# Antibody substitutions against a cobalamin-binding protein

The target is a cobalamin B12-binding domain-containing protein from Actinomycetes.

Target sequence: MTTFRDSDLDRPGEAPGSAGRVLVAKIGLDGHDVGAKYVARLLRDSGFEVVYLGIRQRVEAVVRAAIDENVDIVGLSILSGSHVALVERVCALLAEEDDDPPPVVVGGVIPPEDHQALKELGVRAIFNAGTSPEQMVDVMRRLVIDPDAVAAGEP

Starting antibody Fv, with heavy and light chains each numbered sequentially: VH: QVQLQQSGPRLVRPSQTLSLTCAISGDSVTSDRDSWSWIRQSPSRGLEWLGRTYYDLQWQNDYAVSVKSRITVNPDTSRNQFTLQLNSVTPEDTALYYCARLADSLTAFDIWGQGTLVTVSS VL: QSALTQPASVSGSPGQSITISCTGTSSGDGILLLVSWYQQHPDKAPKVLLYEDDERASGVSSRFSGSKSGNTASLTISGLQAEDQADYHCSSLMLFNTVVFGGGTKLTVL

Here is the predicted structure of the unmutated complex.
């Protein structure tokens, strides 16, 4: 178990839900959710409250849940291909619903050529095969405290 | 009732390719929820997950770091099977090989083949 | 070497309770998430007992229970019976859908 390092930041870690509220969803037609389940469990064990929507989520449903649950972060599990367009729609709809929308992060097997496009859409962090569980948790904690933070080490 | 039936040679020479086949009945290799793995067992290493294949908008593979450079797991949709190919084998690859289904709803291996003991020896 | 540590053996008498531990590391590939437990009798394939830390698979006796605290998962078998004599394996899922198994534990019922 990773311990907190600095008490002057909001890092409760040990209390359920006190680190912030994160939405986790897999958009598109993908039926396999083992990776998304893994991330949801990791974040819960790290002190986050996780709103887990599961698989095959429509963009509109993700945005509705993010707003209705007042999440601190929207986490999207994606596949390579046309998912950049789906992320664009999520970001656009969040901006329509909220003047100060929660940051969007994405994770999965993401080709390097898609990283720039996702950053231009305003995605705050990209988690890929090289990301450790500790790195993911640290980035998520930072984003709850400072939604405009850019994750260190992103390509 | 889902069942997995293994076949393949039981003796392989060092440096050659180990090839095994797993036939699926009662489910489809193209399942949009379950995935198809190879796992081996030896006295010195215990159970060791090697890799898998599954269909998720296209065919996907995940491989254990320890064998990633030598392993291929392929589906055969026409025969409802999947295969293991492990290249450049050494006596350390001697093991009891299982195929297994990872059930998405359990996040666990709920169906296993009968096992095939493969010996790598000259 | 396995990233998940199990005792090599444990023993108990009929009617007793025993616990088998599965410990990962506090970082990297050893963090325990979505732990499963498998029972394996001699010359048989493993059979899933528990999944997602503490959920029983269909048809598994309530004598088998699981828990996880910190980076240690535990399988507890209450009311130990002769047929419980077997090897027991833990596994954990890792980032990007890989799987790691523990080294296994031989349970002897005396």
């Amino acid at each position: 178990m990773t311990t907190f390092r600095d008490s002057d930041l909001d890092r409760p870690g040990e209390a359920p839900g006190s680190a912030g509220r994160v939405l986790v969803a897999k958009i598109g037609l993908d039926g396999h959710d083992v990776g998304a389940k893994y991330v949801a469990r990791l974040l819960r064990d790290s002190g986050f409250e996780v709103v887990y929507l599961g698989i095959r989520q429509r963009v509109e449903a993700v945005v509705r849940a993010a707003i209705d649950e007042n999440v601190d972060i929207v986490g999207l599990s994606i596949l390579s291909g046309s998912h950049v367009a789906l992320v664009e729609r999520v970001c656009a709809l969040l901006a329509e619903e909220d003047d100060d929308p929660p940051p969007v992060v994405v994770g999965g097997v993401i080709p390097p050529e898609d990283h720039q496009a996702l950053k231009e859409l305003g995605v705050r962090a990209i988690f890929n095969a090289g990301t450790s569980p500790e790195q993911m948790v640290d980035v998520m904690r930072r984003l709850v405290i400072d939604p405009d933070a850019v994750a260190a080490g992103e390509p | 009732q889902v069942q997995l039936q293994q076949s393949g040679p039981r003796l392989v020479r060092p440096s050659q390719t180990l090839s095994l086949t797993c036939a699926i009945s009662g489910d489809s290799v193209t399942s949009d929820r379950d995935s198809w793995s190879w796992i081996r067992q030896s006295p010195s290493r215990g159970l060791e997950w090697l890799g898998r294949t599954y269909y998720d908008l296209q065919w996907q593979n995940d491989y254990a770091v320890s064998v990633k450079s030598r392993i291929t797991v392929n589906p055969d949709t026409s025969r409802n099977q999947f295969t293991l190919q492990l290249n450049s084998v050494t006596p350390e690859d001697t093991a009891l090989y299982y195929c297994a289904r990872l059930a998405d709803s359990l996040t666990a291996f709920d169906i296993w083949g009968q096992g095939t003991l493969v010996t790598v020896s000259s | 070497q396995s990233a998940l540590t199990q005792p090599a053996s444990v023993s108990g008498s009929p009617g007793q309770s025993i616990t088998i531990s599965c410990t990962g590391t506090s970082s990297g590939d050893g963090i325990l998430l979505l732990v499963s437990w498998y029972q394996q009798h001699p010359d048989k394939a493993p059979k899933v007992l528990l999944y997602e830390d503490d959920e029983r698979a269909s048809g598994v006796s309530s004598r088998f229970s699981g828990s996880k605290s910190g980076n240690t998962a535990s399988l507890t078998i209450s009311g130990l019976q002769a047929e419980d004599q077997a090897d027991y394996h833990c596994s954990s899922l890792m980032l990007f859908n890989t799987v790691v198994f523990g080294g296994g534990t031989k349970l002897t019922v005396l």

Every structure and binding effect described here is a computed prediction; nothing has been measured.

## 1. What do light L34V and M94K do?

Prediction: The pair is predicted to bind more weakly than the starting design, which remains the template for the next round.

Light L34 rests against target K37 and R41, while light M94 only grazes target Y38. The variant cannot be placed reliably. Valine may be too short to replace leucine, but either substitution could be responsible.

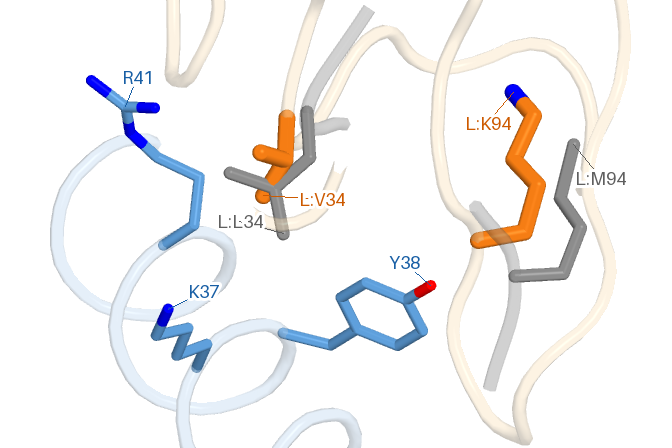
Light L34V and M94K near target K37, Y38 and R41, with old side chains gray, new ones orange and target residues blue. Here and below, any dashes link polar atoms that lie close in one sampled model; some don't hold up in repeat predictions, and the text doesn't count them.

## 2. How do light S26N and L34V fare?

Prediction: Predicted binding is greatly reduced.

Light S26 makes only marginal contact with target E134, and the variant's binding geometry is uncertain. L34V appears in both rounds so far, which casts suspicion on it without isolating its effect.

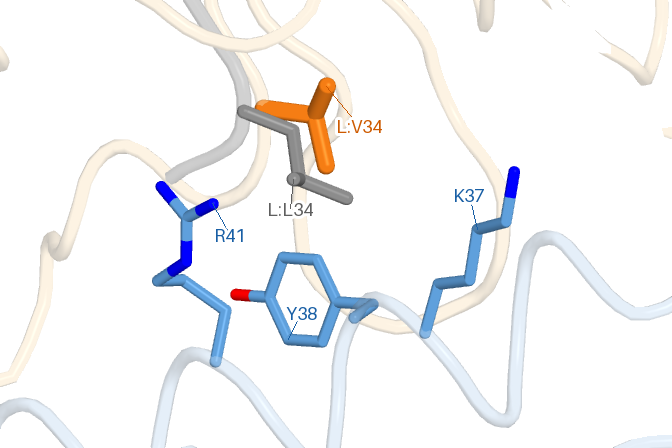
Light L34V, overlaid on the template's pose, with target K37, Y38 and R41.

## 3. What about light L34Q alone?

Prediction: This substitution is strongly disfavored by the calculation.

Target K37 and R41 have charged tips but hydrocarbon stems, which a leucine can lie against. Polar glutamine probably suits that surface less well, though there is no dependable structure to confirm it.

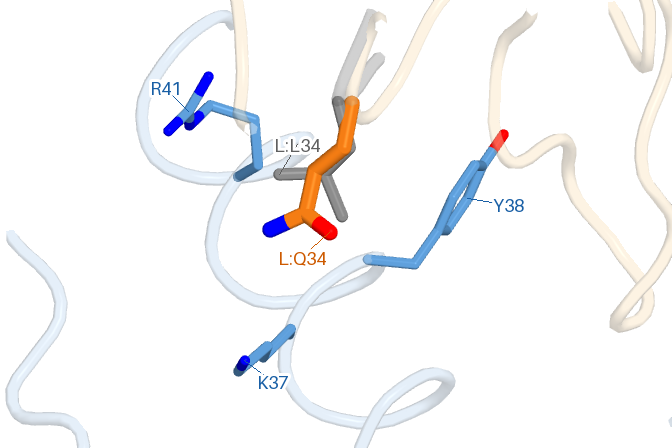
Light L34Q, overlaid on the template's pose, beside target K37, Y38 and R41.

## 4. What happens with light L93I and L95F?

Prediction: Together they are predicted to diminish binding.

Both leucines meet target Y38, with light L93 also reaching target V34 and light L95 reaching target S132 and P133. The new contacts are unresolved. Since both replacements remain hydrophobic, altered branching or added bulk is a plausible cause.

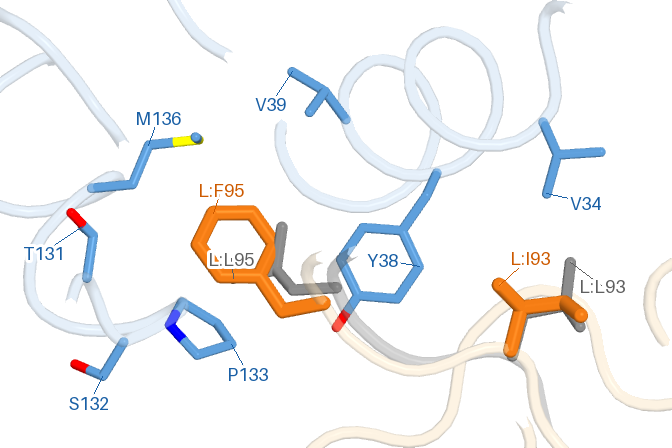
Light L93I and L95F among target V34, Y38, S132 and P133.

## 5. How does light L93K affect binding?

Prediction: The lysine variant is predicted to bind more weakly.

No trustworthy pose emerges, but putting a charge where leucine covers target V34 and Y38 would likely be costly: lysine must shed water, and neither residue offers an opposite charge in return.

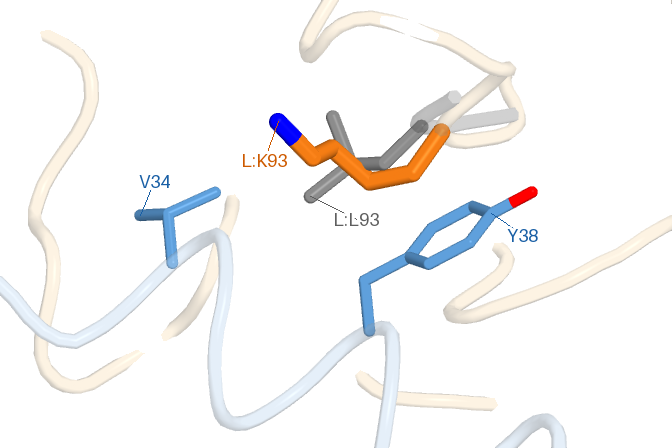
Light L93K beside target V34 and Y38.

## 6. What follows from heavy D56A and light L95S?

Prediction: Predicted binding is improved, and both substitutions enter the template.

Heavy D56 sits against target D30, H32 and L79, bringing two negative charges together. Alanine only brushes these residues and presumably relieves the repulsion. Light S95 gives up leucine's packing, keeping a faint touch on target Y38.

Elsewhere, heavy D32 and D104 gain hydrogen bonds to the backbones of target G31 and V34, respectively, and light F96 gains contact with target V39. Neither substitution can be credited alone.

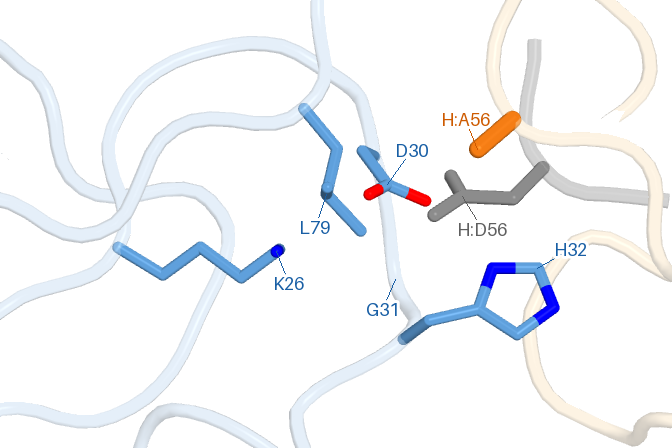
Heavy D56A with target D30, H32 and L79.

## 7. What is the effect of heavy S31V and Y54F?

Prediction: The calculation disfavors this pair relative to the new template.

Heavy residue 31 still skims target H32, and the ring at heavy 54 still lies against it. However, heavy D32 loses its backbone hydrogen bond with target G31, suggesting an indirect cost through loop geometry.

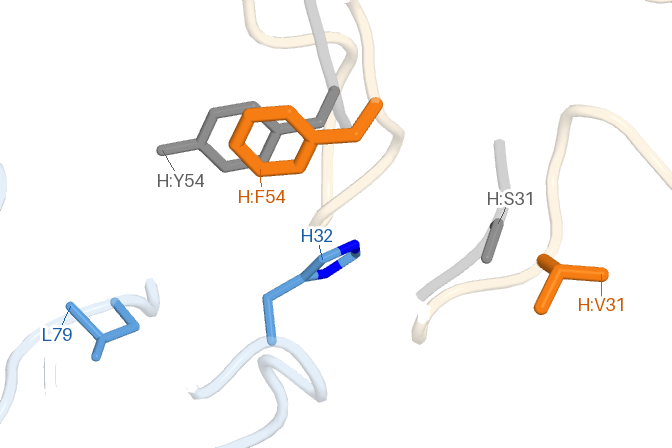
Heavy S31V and Y54F near target H32 and L79.

## 8. What does heavy D32R change?

Prediction: Reversing this charge is predicted to diminish binding.

Heavy D32 forms a salt bridge with target R56. Arginine keeps some backbone hydrogen bonding to target G31 and H32 but puts a positive charge beside R56, probably turning attraction into repulsion. Light F96 also loses contact with target F127.

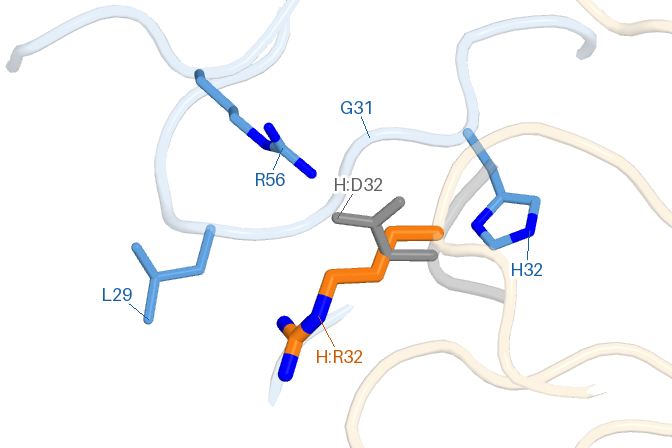
Heavy D32R with target G31, H32 and R56.

## 9. How do heavy T107V and light F96I compare with the template?

Prediction: Predicted binding is essentially unchanged, so the template stays.

Heavy V107 retains contact with target V34 but lacks threonine's hydrogen bond to target K37. Light I96 keeps target Y38 and V39, adds G35, and releases F127, N128 and M136. Heavy D104 gains packing against target V34. These gains and losses may roughly cancel.

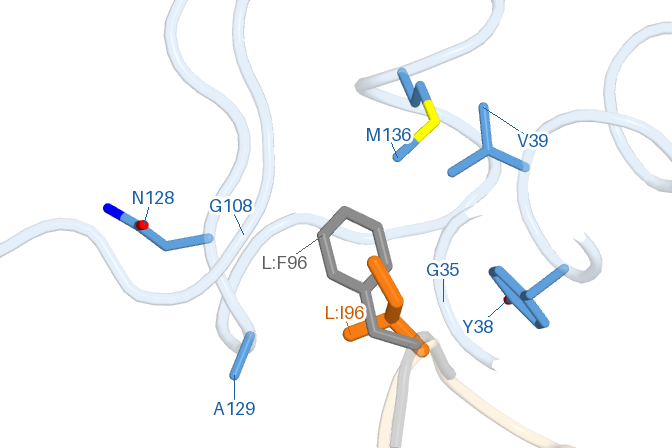
Light F96I among target G35, Y38, V39, N128 and M136.

## 10. What comes of heavy Y55N and A56L?

Prediction: This variant is predicted to bind far more weakly.

Both original residues lightly touch target H32, and heavy A56 also borders target D30 and L79. Leucine might crowd that space, or the tyrosine might support its own loop. Without a reliable pose, the contacts cannot settle it.

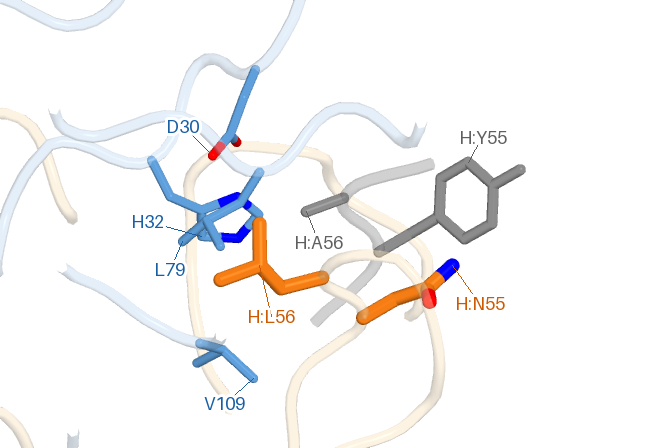
Heavy Y55N and A56L near target D30, H32 and L79.

## 11. What about light L34D and F96N?

Prediction: Predicted binding is sharply reduced.

Two hydrophobic residues turn polar: light L34 against target K37 and R41, and light F96 against a patch including target Y38, V39 and M136. The variant's placement is uncertain. Aspartate might seem a natural partner for two basic residues, but any attraction apparently fails to offset the pair's costs.

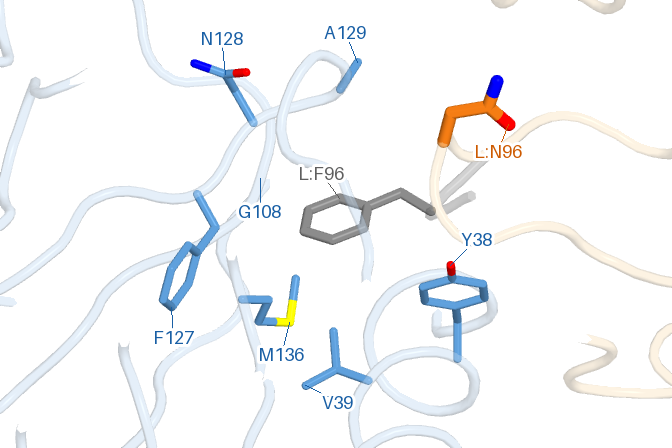
Light F96N, overlaid on the template's pose, with target Y38, V39, F127 and M136.

## 12. What do heavy T107W and light M94W do?

Prediction: The two tryptophans are strongly disfavored by the calculation.

Heavy T107 fits against target V34 and K37, whereas light M94 scarcely reaches target Y38. Crowding at heavy 107 is a reasonable guess, although the substitutions are not separated and the new contacts are unknown.

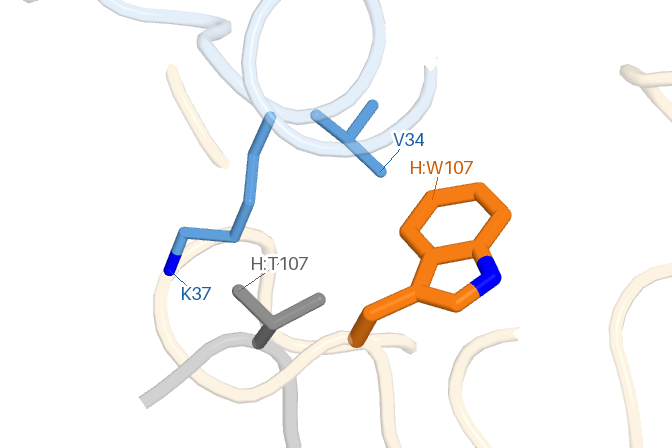
Heavy T107W beside target V34 and K37.

## 13. How do heavy D32G and R33K fare?

Prediction: The combination is predicted to bind more weakly.

Glycine loses the salt bridge to target R56 and the backbone-to-backbone bonds with target G31 and H32, keeping a hydrogen bond to H32. Heavy residue 33 remains peripheral. Light L93 loses target V34, and light F96 trades target F127 and N128 for G35. Together with round 8, this suggests that the acid at heavy 32 matters.

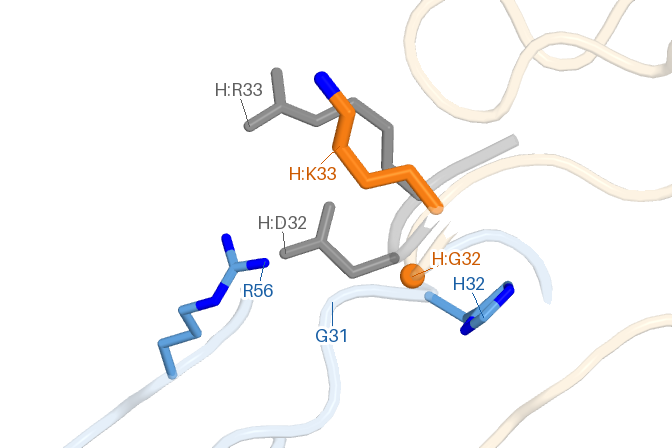
Heavy D32G and R33K with target G31, H32 and R56.

## 14. What happens with light F96P?

Prediction: Proline is predicted to boost binding and joins the template.

Of phenylalanine's broad contacts, only target Y38 remains. Meanwhile, heavy D104 gains packing against target V34, and light L34 against target Y38. Proline restricts the backbone and may hold the loop in a shape that seats the antibody better, outweighing the smaller footprint.

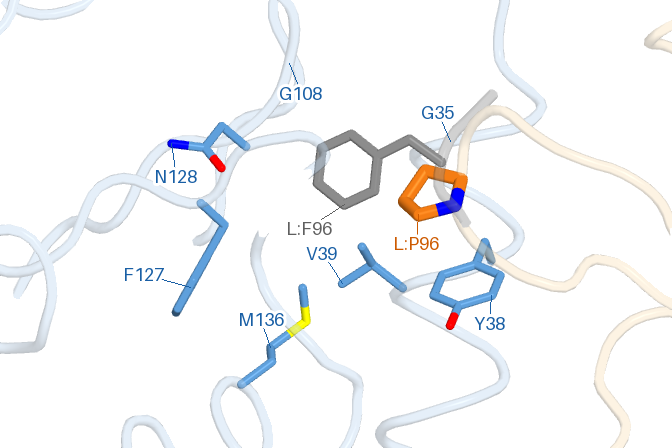
Light F96P among target Y38, V39, F127, N128 and M136.

## 15. What is the effect of heavy T107V and light L33V?

Prediction: The pair is favored by the calculation and carried forward.

In this template, heavy T107 already lacks its hydrogen bond to target K37, so valine may better match the nonpolar contact with target V34. Light V33 preserves leucine's contacts with target Y38, R41 and L42.

A backbone hydrogen bond to target H32 shifts from heavy D34 to heavy Y55, and light L93 loses target V34. These changes do not clearly explain the gain.

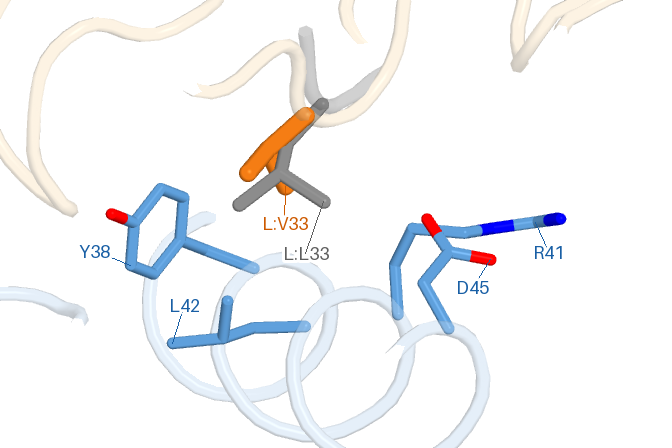
Light L33V beside target Y38, R41, L42 and D45.

## 16. What do heavy D34V and light M94K change?

Prediction: The variant is predicted to bind more tightly and becomes the template.

Before and after, heavy 34 only grazes target H32, as light 94 does target Y38. The benefit may come through heavy R33, which gains a salt bridge with target D33 and packing against target I55, despite approaching the like-charged target K37. Heavy S31 loses a backbone hydrogen bond to target H32, and light V33 loses target L42.

Light M94K is tolerated here, pointing further toward light L34V as the problem in round 1.

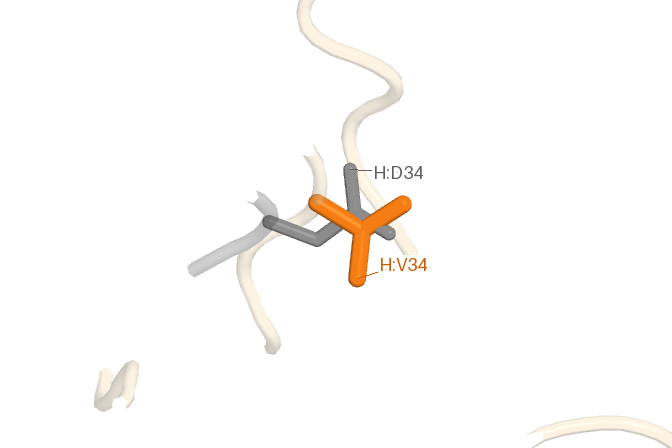
Heavy D34V, with no target residue close enough to be drawn.

## What the target wants from a binder

The best design comes from round 16 and is predicted to bind far more tightly than the start, with a confidently modelled interface. It carries heavy D34V, D56A and T107V, plus light L33V, M94K, L95S and F96P.

Final sequence: VH: QVQLQQSGPRLVRPSQTLSLTCAISGDSVTSDRVSWSWIRQSPSRGLEWLGRTYYALQWQNDYAVSVKSRITVNPDTSRNQFTLQLNSVTPEDTALYYCARLADSLVAFDIWGQGTLVTVSS VL: QSALTQPASVSGSPGQSITISCTGTSSGDGILVLVSWYQQHPDKAPKVLLYEDDERASGVSSRFSGSKSGNTASLTISGLQAEDQADYHCSSLKSPNTVVFGGGTKLTVL

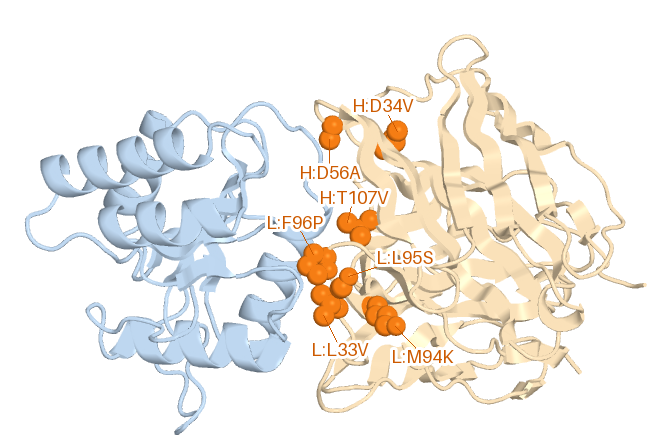
The final complex, with the target pale blue, the binder pale orange and side chains that differ from the start as orange spheres.

The predictions favor modestly sized nonpolar side chains along the target helix bearing V34, K37, Y38 and R41. Leucine suits light 34 and 93, where every variant carrying a replacement is disfavored. Light V33, light P96 and heavy V107 complete this surface, while heavy Y54 and a small, neutral heavy A56 meet target H32.

Around that packing, the modelled interface pairs opposite charges: heavy D32 with target R56, heavy R33 with target D33, light E52 with target K37, light D53 with target R41, and light K68 with target D45. Heavy D104 adds hydrogen bonds to target D33 and K37.

The calculations argue against polar replacements for the two leucines and against losing the acid at heavy 32. More tentatively, since the evidence comes from paired substitutions, they favor keeping negative charge away from target D30 and avoiding bulk at heavy 56 and 107.